# Nanobody mutants against an AtuA-like ferredoxin-fold protein

The target is an AtuA-like ferredoxin-fold domain-containing protein from Pseudomonadota.

Target sequence: MAELSVPLHKIAHARAGDKDNRLNISLFPYDPAHWHMLAKQVTPERIREHFSRRKPTSITRHDLPVLGGFNIVLENALGGGVNSSLYLDAHGKCLSFHLLSMPILLSENCNV

Starting nanobody sequence: EVQLVESGGGLVQPGRSLTLSCAASGFTIDDYLLGWYRQAPGKQRELVAAILLEFIGYADSVKGRFTISRDNAKNSIYLQMNSLRPEDTALYYCAATDLSGRDLLDYWGQGTQVTVSS

The two are predicted to dock like this:
């Protein structure tokens, strides 16, 4: 059975927000039919591995099935307090792009 | 102080329309998960409609009949309810959720009653 690996940005959109030393990323598949597949693959454990250089102290994923998306909170991922976060404001948007680089396995029956 | 105040409920006949309003104070709604929930007697509270940033979602039971909208200048959200049915009878709540924390922090209004009856 063939599996296709694609980066997450091919099938989803993400927006980043930050508050203090906390990053939240709202993640929405372009096609709602992919929601359950992404729920199985974009797990807190995979996110921790993918962001390991940032050493977040906790990662929480909130499922938003009625909206067709997810909210992901990473604690202590922005490299310090408020002043450091203001210096790194564009960096929070880069971190949502980093999430979107995560490889996602599609079955041969899924369209990209 | 954070407050959510619903208005616009009432008694309406089946097939008619009603618009609910929810005014927020003590915070700006821009970054919150905003939603309308409803609870009929003897039933669990259910999410009816939600808005987060540019994303909007509806429960299957109301798709095509209800529309959620947001006016950031008035710090308010709305629920346009068309083609109302007796099963839409419920206490309707506006809610705002801060998604930036590990534990979700919810704020709720007092609710406004919608009754759909002949």
């Amino acid at each position: 059975m063939a599996e296709l690996s694609v980066p997450l940005h091919k099938i989803a959109h993400a927006r980043a927000g930050d508050k203090d030393n906390r990053l939240n990323i709202s993640l929405f598949p372009y096609d709602p039919a992919h929601w359950h597949m992404l729920a199985k693959q974009v797990t807190p454990e995979r996110i921790r591995e993918h962001f390991s250089r940032r050493k977040p102290t906790s990662i929480t994923r909130h499922d938003l099935p009625v909206l067709g998306g997810f909210n992901i909170v990473l604690e202590n991922a922005l490299g310090g307090g408020v002043n450091s976060s203001l210096y790194l404001d564009a960096h929070g948007k880069c971190l949502s792009f980093h999430l979107l680089s995560m490889p996602i396995l599609l079955s041969e029956n899924c369209n990209v | 102080e954070v407050q959510l105040v619903e208005s616009g409920g009432g008694l309406v006949q089946p097939g008619r329309s009603l618009t609910l309003s929810c005014a927020a104070s003590g915070f700006t709604i821009d970054d919150y998960l905003l939603g309308w929930y409803r609870q009929a007697p003897g039933k669990q509270r259910e999410l009816v409609a939600a808005i987060l940033l540019e994303f909007i979602g509806y429960a299957d039971s109301v798709k095509g009949r209800f529309t959620i909208s947001r006016d950031n200048a008035k710090n308010s959200i709305y629920l346009q309810m068309n083609s109302l049915r007796p099963e839409d009878t419920a206490l309707y709540y506006c809610a705002a959720t801060d998604l930036s924390g590990r534990d979700l922090l919810d704020y709720w209004g007092q609710g406004t009653q919608v009754t759909v009856s002949s």

All structures and binding effects here are computed predictions, not measurements.

1. G57L puts a branched side chain into CDR2 of the starting nanobody, our first template. The template has no reliable placement on the target, so the contacts of Gly57 are unknown. The mutant underperforms in silico and is set aside. Its placement is also uncertain, so contacts cannot explain the result.

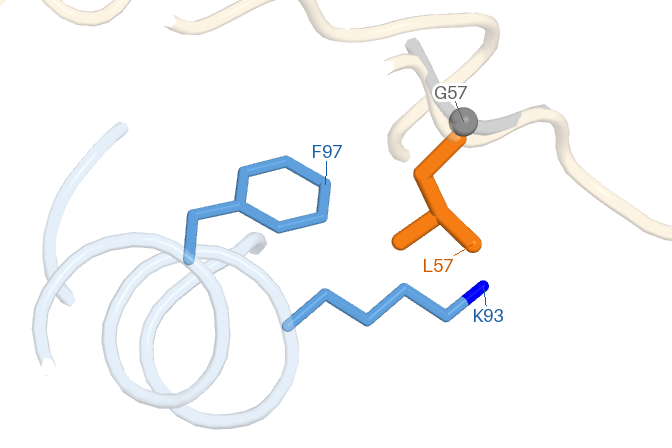
G57L near target Lys93 and Phe97, with the old binder overlaid on the new pose (old side chain gray, new one orange, target residues blue). Here and below, any dashes link polar atoms that lie close in one sampled model; the text counts only contacts that most of the models share.

2. S100Q replaces a small CDR3 hydroxyl, whose partners are unknown, with a longer amide. The mutation is computed to be unfavorable. Gln100 cannot be placed reliably either, and a cost from its extra length is only a possibility.

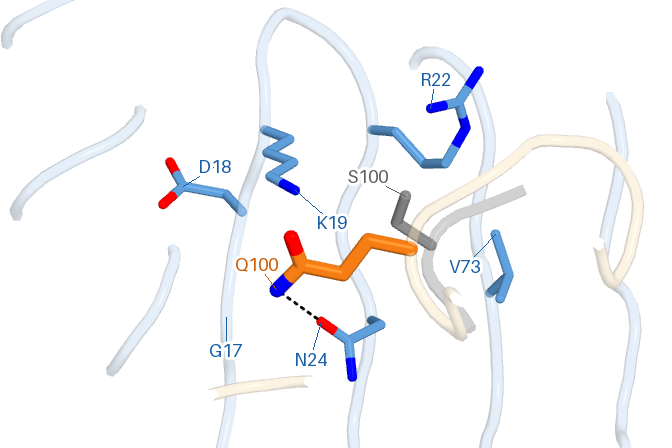
S100Q with target Gly17, Asp18, Lys19, Arg22, Asn24 and Val73.

3. L99H exchanges a CDR3 leucine, again without assignable contacts, for a polar ring. This mutant is expected to be a weaker binder. Its docking stays unresolved, though the loss of aliphatic surface may matter.

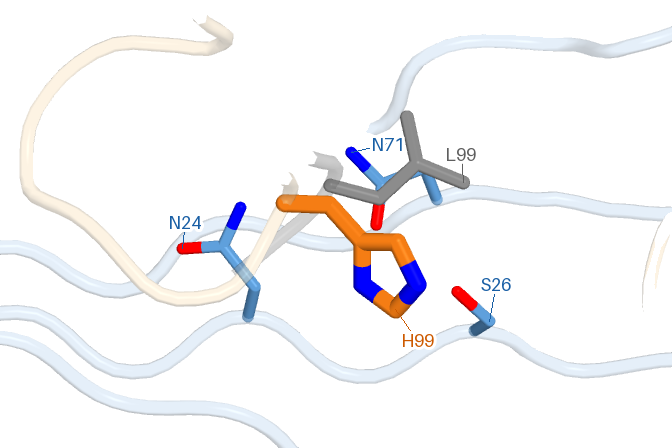
L99H near target Asn24, Ser26 and Asn71, with the old binder overlaid on the new pose.

4. F55S and Y58W shrink one CDR2 side chain and enlarge another, while L104H makes CDR3 more polar. None of the old residues has dependable contacts. Together the mutations are predicted to destabilize the complex. The binding mode remains uncertain, and their effects cannot be separated.

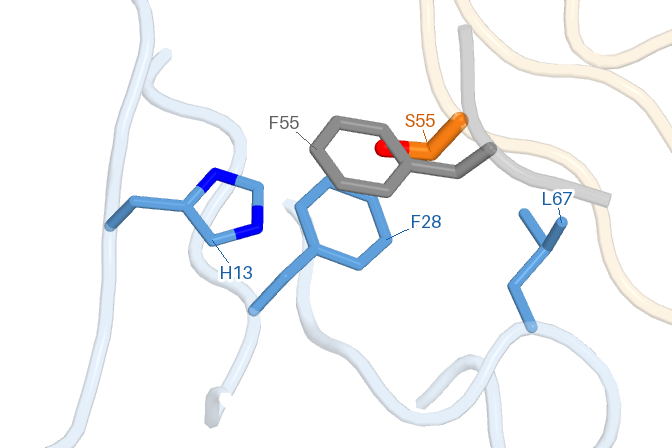
F55S with target His13, Phe28 and Leu67.

5. L99K gives the binder a positive charge in place of Leu99, whose surroundings are still undefined. The mutant underperforms in silico, with no trustworthy contacts. Since histidine also fares poorly, this position may prefer a nonpolar side chain.

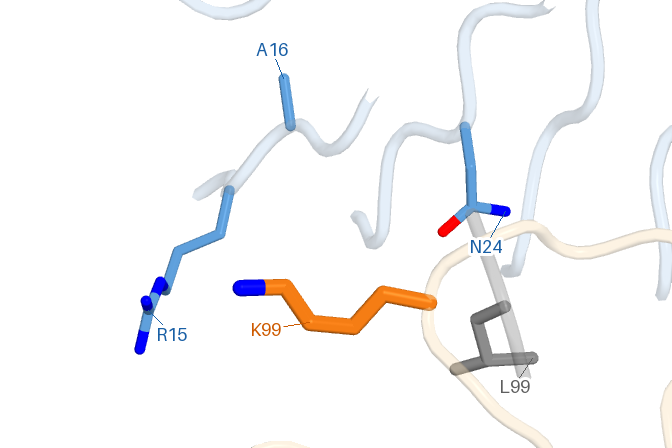
L99K near target Arg15, Ala16 and Asn24, with the old binder overlaid on the new pose.

6. F55W enlarges the ring of CDR2 residue Phe55, which has no established partner. The change is computed to be unfavorable. The indole could be too bulky, but the modelled complex is too uncertain to show it.

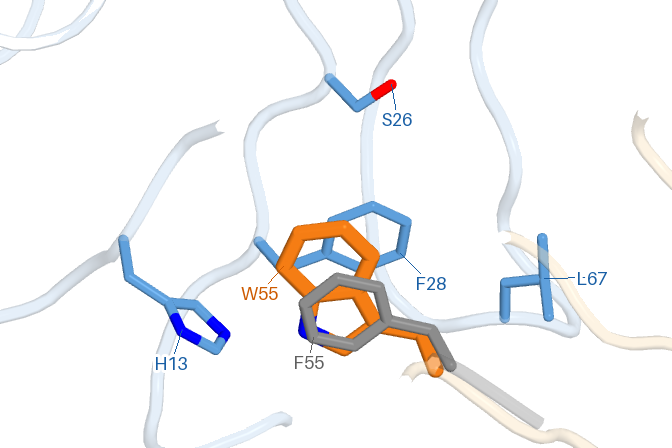
F55W with target His13, Ser26, Phe28 and Leu67.

7. G57V places a β-branched residue at binder Gly57, whose contacts remain unknown. A weaker binder is expected, again without a settled orientation. Taken with G57L, this suggests that CDR2 benefits from glycine's small size or backbone freedom.

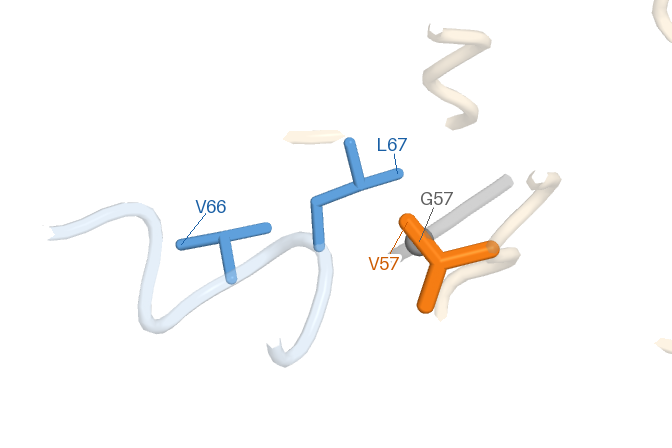
G57V with target Val66 and Leu67.

8. L33I in CDR1 accompanies L52Q and G57I in CDR2, all at positions without reliable contacts. The combination underperforms in silico, and the starting design remains the template. The interface is still unresolved. Another lost glycine fits the earlier pattern, but either leucine replacement could contribute.

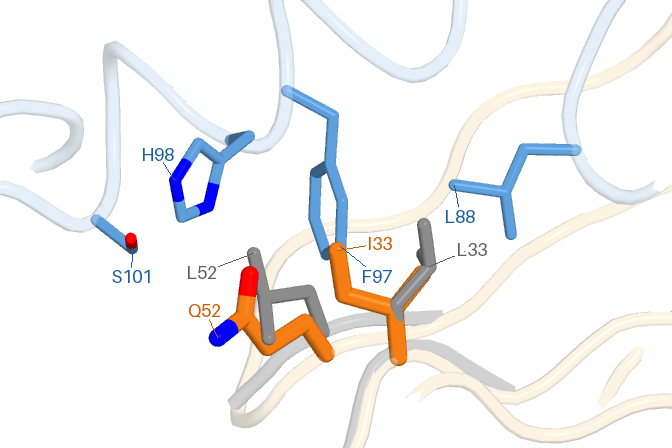
L52Q and L33I near target Leu88, Phe97, His98 and Ser101, with the old binder overlaid on the new pose.

9. G101Y adds a phenol ring to CDR3, where Gly101 has no defined partner. The mutation is predicted to stabilize the complex greatly, and the mutant becomes the template. The nanobody now docks with confidence, with Tyr101 lying against target Arg22. Aromatic rings pair well with arginine's flat, charged group, and replacing glycine may also stiffen the loop.

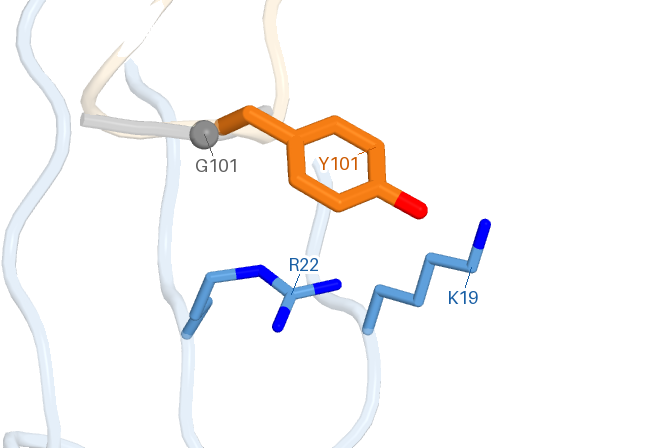
G101Y with target Lys19 and Arg22.

10. R102K keeps a positive charge in CDR3. Arg102 hydrogen-bonds to target Ser58, rests on Thr60, forms a salt bridge with Glu75 and makes a backbone hydrogen bond to His62. Predicted binding is essentially unchanged, so the template stands. Lys102 retains only the backbone bond, suggesting that the arginine side chain contributes little overall.

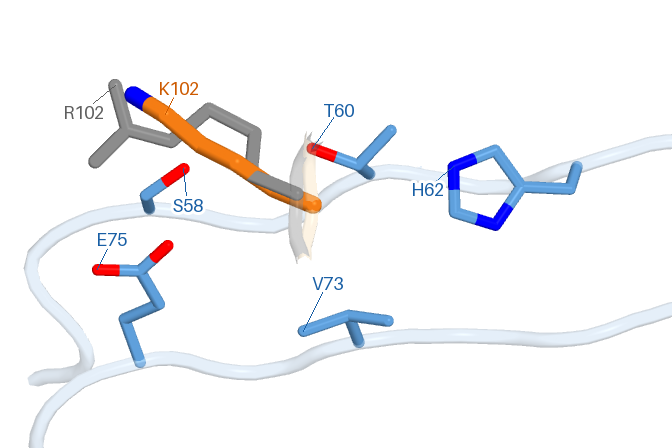
R102K with target Ser58, Thr60, His62, Val73 and Glu75.

11. L53F makes an aromatic residue of CDR2 Leu53, which sits against Arg15 on a target strand. The mutant outperforms the template in silico and replaces it. Phe53 meets the same arginine, so the gain probably reflects a better contact: a flat ring allows stacking and cation–π attraction that leucine cannot offer.

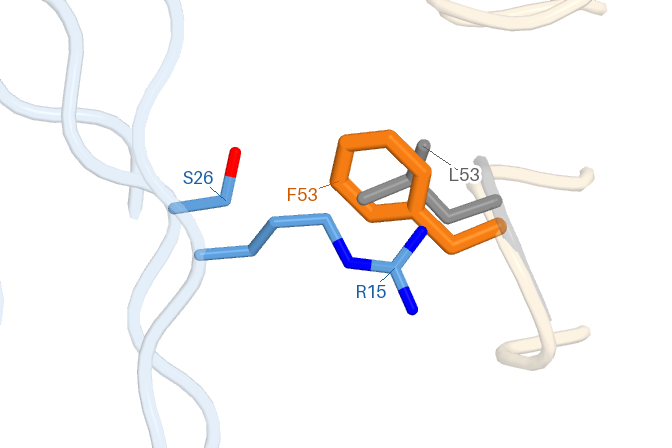
L53F with target Arg15 and Ser26.

12. F55H puts a smaller, more polar ring at binder Phe55, which touches target His13 and Phe28. The mutation is computed to be favorable and is carried forward. His55 keeps only the Phe28 contact, which does not itself explain the gain. With tryptophan and a serine-containing mutant both faring poorly in the starting background, a compact ring may be the best fit.

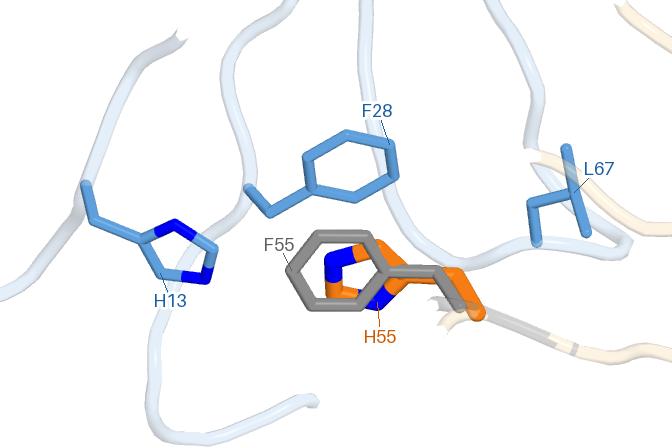
F55H with target His13, Phe28 and Leu67.

13. Y32T, F53M and S100Y alter all three CDRs. Binder Tyr32 grazes target Lys19, Phe53 lies on target Arg15, and Ser100 brushes target Arg22, Asn24 and Val73. The mutant is expected to be a weaker binder and is dropped. Thr32 has no lasting contact, Met53 stays on Arg15, and Tyr100 spreads over target Gly17, Asp18, Lys19 and Asn24. Crowding at position 100 or the loss of either aromatic ring could be responsible.

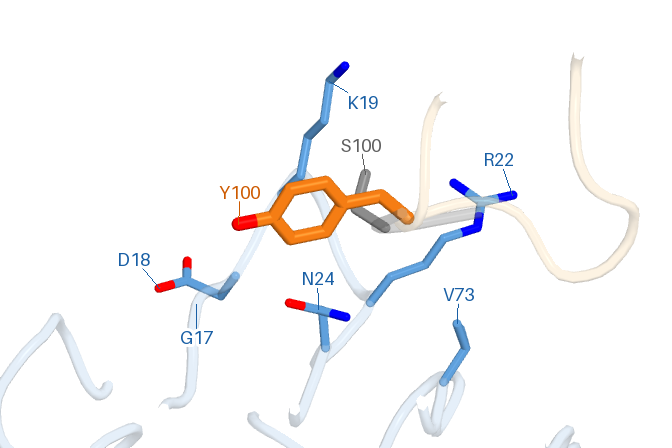
S100Y with target Gly17, Asp18, Lys19, Arg22, Asn24 and Val73.

14. D103E lengthens CDR3 residue Asp103, which has no persistent target contact in the template. The change is computed to be neutral and is not kept. Glu103 finds no steady partner either, and the conserved charge probably leaves the interface much as it was.

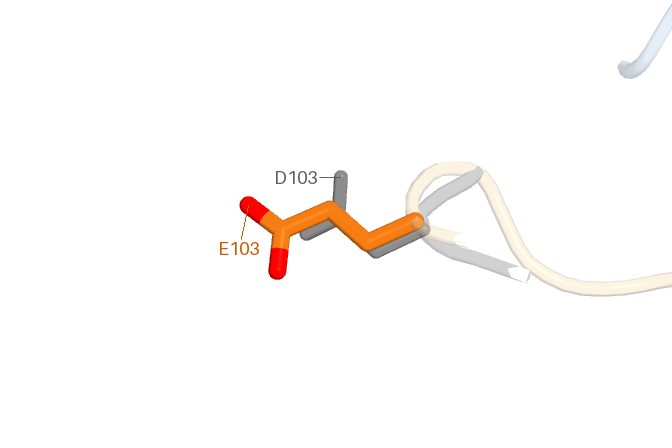
D103E, with no target residue near enough to draw.

15. F53M, D98Q and S100Y change CDR2 and CDR3. Binder Phe53 rests on target Arg15, Asp98 has no stable partner, and Ser100 lightly meets target Arg22, Asn24 and Val73. The set is predicted to destabilize the complex. Met53 holds the Arg15 contact, Gln98 just reaches target Lys19, and Tyr100 again covers target Gly17 through Lys19 and Asn24. The mutations shared with mutant 13 are plausible causes, though neither is isolated and the lost negative charge may matter too.

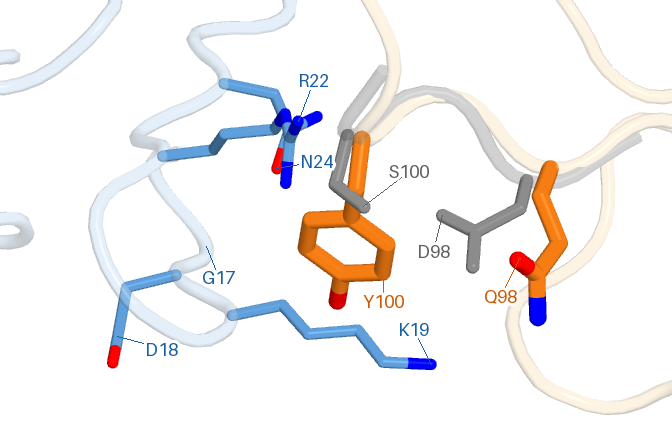
S100Y and D98Q with target Gly17, Asp18, Lys19, Arg22 and Asn24.

16. G57F, L99K and Y101E add bulk to CDR2 and charges to CDR3. Binder Gly57 skims target Val66 and Leu67, Leu99 meets target Asn71 through packing and a backbone hydrogen bond, and Tyr101 leans on target Arg22. The mutant underperforms in silico by a wide margin. It no longer docks reliably. Losing Tyr101 is a likely contributor, but L99K and larger residues at position 57 were also unfavorable alone.

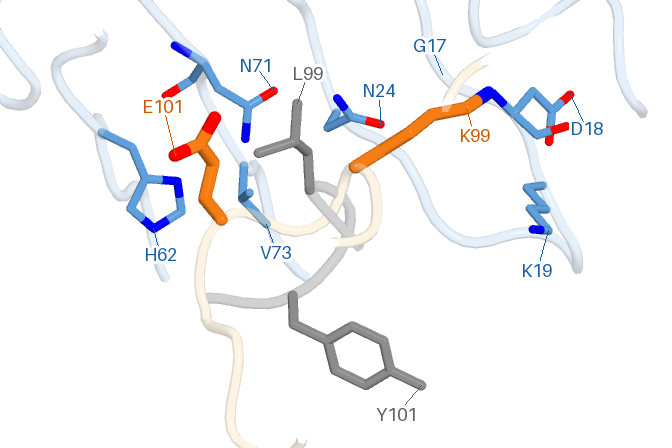
Y101E and L99K overlaid on the earlier design's pose, near target residues including Asp18, Lys19, Asn24 and Asn71.

17. L52W enlarges CDR2 Leu52, which nestles against target Phe28 and Leu67. The mutation is computed to be unfavorable. Trp52 keeps those partners and adds target Ser26, Leu64 and Asn71, while binder Leu33 now reaches Leu67. However, binder Phe53 loses target Arg15. The indole may shift the loop, trading a valuable ring–arginine pairing for less useful surface.

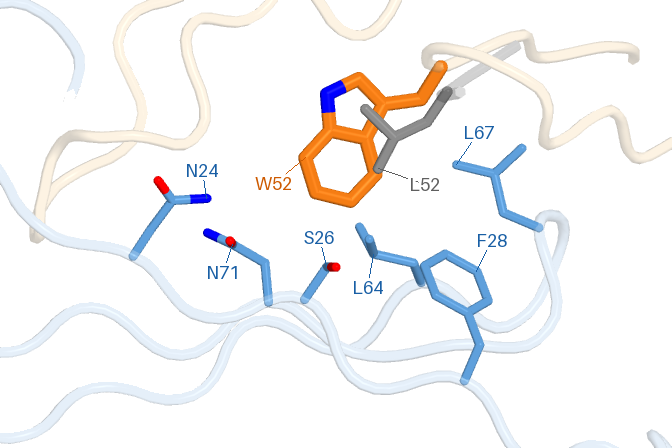
L52W with target Asn24, Ser26, Phe28, Leu64, Leu67 and Asn71.

18. A50L, Y58W and L99I enlarge or reshape largely hydrophobic side chains. Binder Ala50 touches target Leu67, Tyr58 grazes target Val66, and Leu99 has its packing and backbone bond with target Asn71. The mutant performs about like the template in silico and is not adopted. Leu50 additionally reaches Val66, while Trp58 and Ile99 reproduce the old contacts. These sites seem tolerant of such swaps, although opposing effects could cancel.

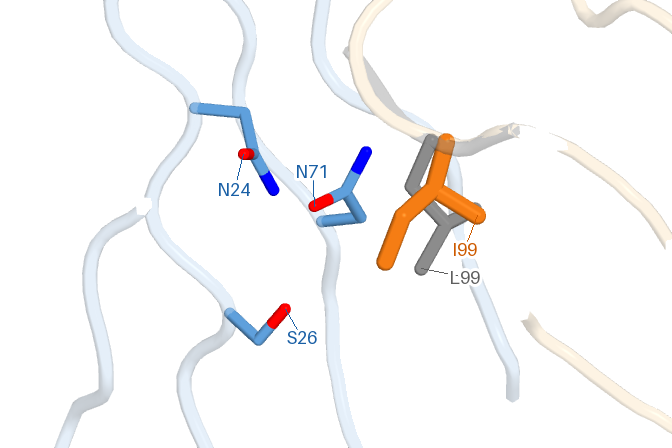
L99I with target Asn24, Ser26 and Asn71.

19. S100A, R102P and D106T all lie in CDR3. Ser100 has glancing contact with target Arg22, Asn24 and Val73. Arg102 hydrogen-bonds to target Ser58, touches Thr60 and has a backbone bond to His62, while binder Asp106 has no steady partner. The mutant is expected to be a stronger binder and becomes the template. Ala100 lies against target Lys19 and makes a backbone hydrogen bond to Arg22, Pro102 sits on target His62 and Val73, and Thr106 remains unengaged. Binder Leu99 gains target Asn24, and Tyr101 gains packing with target Lys19 and a hydrogen bond to Asp20. Binder Leu52 and Leu104 lose target Leu67 and His62, respectively. Proline and alanine may settle the loop into a closer fit, but no single mutation can be credited.

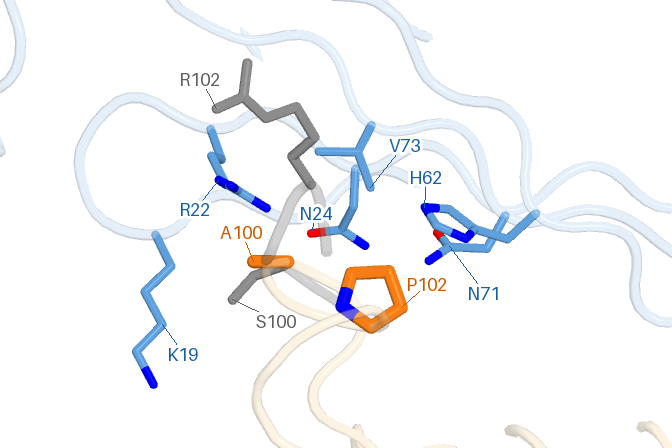
R102P and S100A near target Lys19, Arg22, Asn24, His62, Asn71 and Val73, with the old binder overlaid on the new pose.

The best design in the series is mutant 19, which carries L53F, F55H, S100A, G101Y, R102P and D106T. It far outperforms the starting nanobody in silico, and its interface is modelled with confidence.

Final sequence: EVQLVESGGGLVQPGRSLTLSCAASGFTIDDYLLGWYRQAPGKQRELVAAILFEHIGYADSVKGRFTISRDNAKNSIYLQMNSLRPEDTALYYCAATDLAYPDLLTYWGQGTQVTVSS

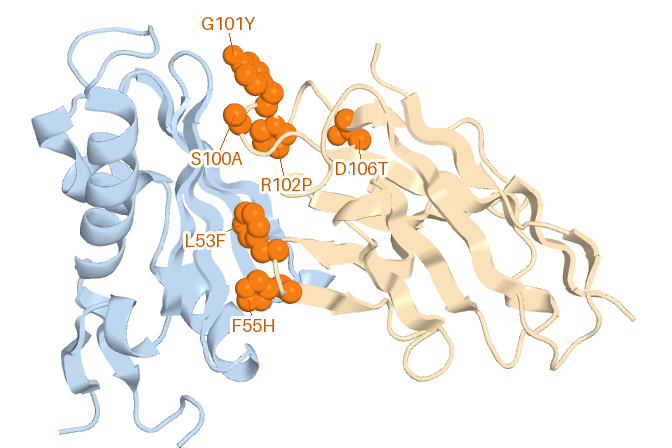
The whole final complex, with the target pale blue, the binder pale orange and side chains that differ from the start as orange spheres.

Against this target, the predictions favor aromatic rings facing arginines: above all binder Tyr101 on target Arg22, then Phe53 on target Arg15. Acidic residues complement this basic surface in the final model, where binder Asp31, Asp98 and Asp103 form salt bridges with target Arg15, Lys19 and Arg22, respectively, though their individual worth is not established. CDR3 does best with an aliphatic residue at position 99, beside target Asn71, and with compact Ala100 and Pro102, which are supported only as a set with Thr106.

On the target's hydrophobic patch, modest side chains appear sufficient. Binder Leu52 and His55 meet target Phe28, Ala50 meets target Leu67, and framework Leu47 meets target Val66. The predictions disfavor replacing binder Gly57 with bulky residues, tryptophan at 52 or 55, histidine or lysine at 99, and glutamine or possibly tyrosine at 100. They favor preserving the ring–arginine pairs over adding bulk merely to touch more of the target.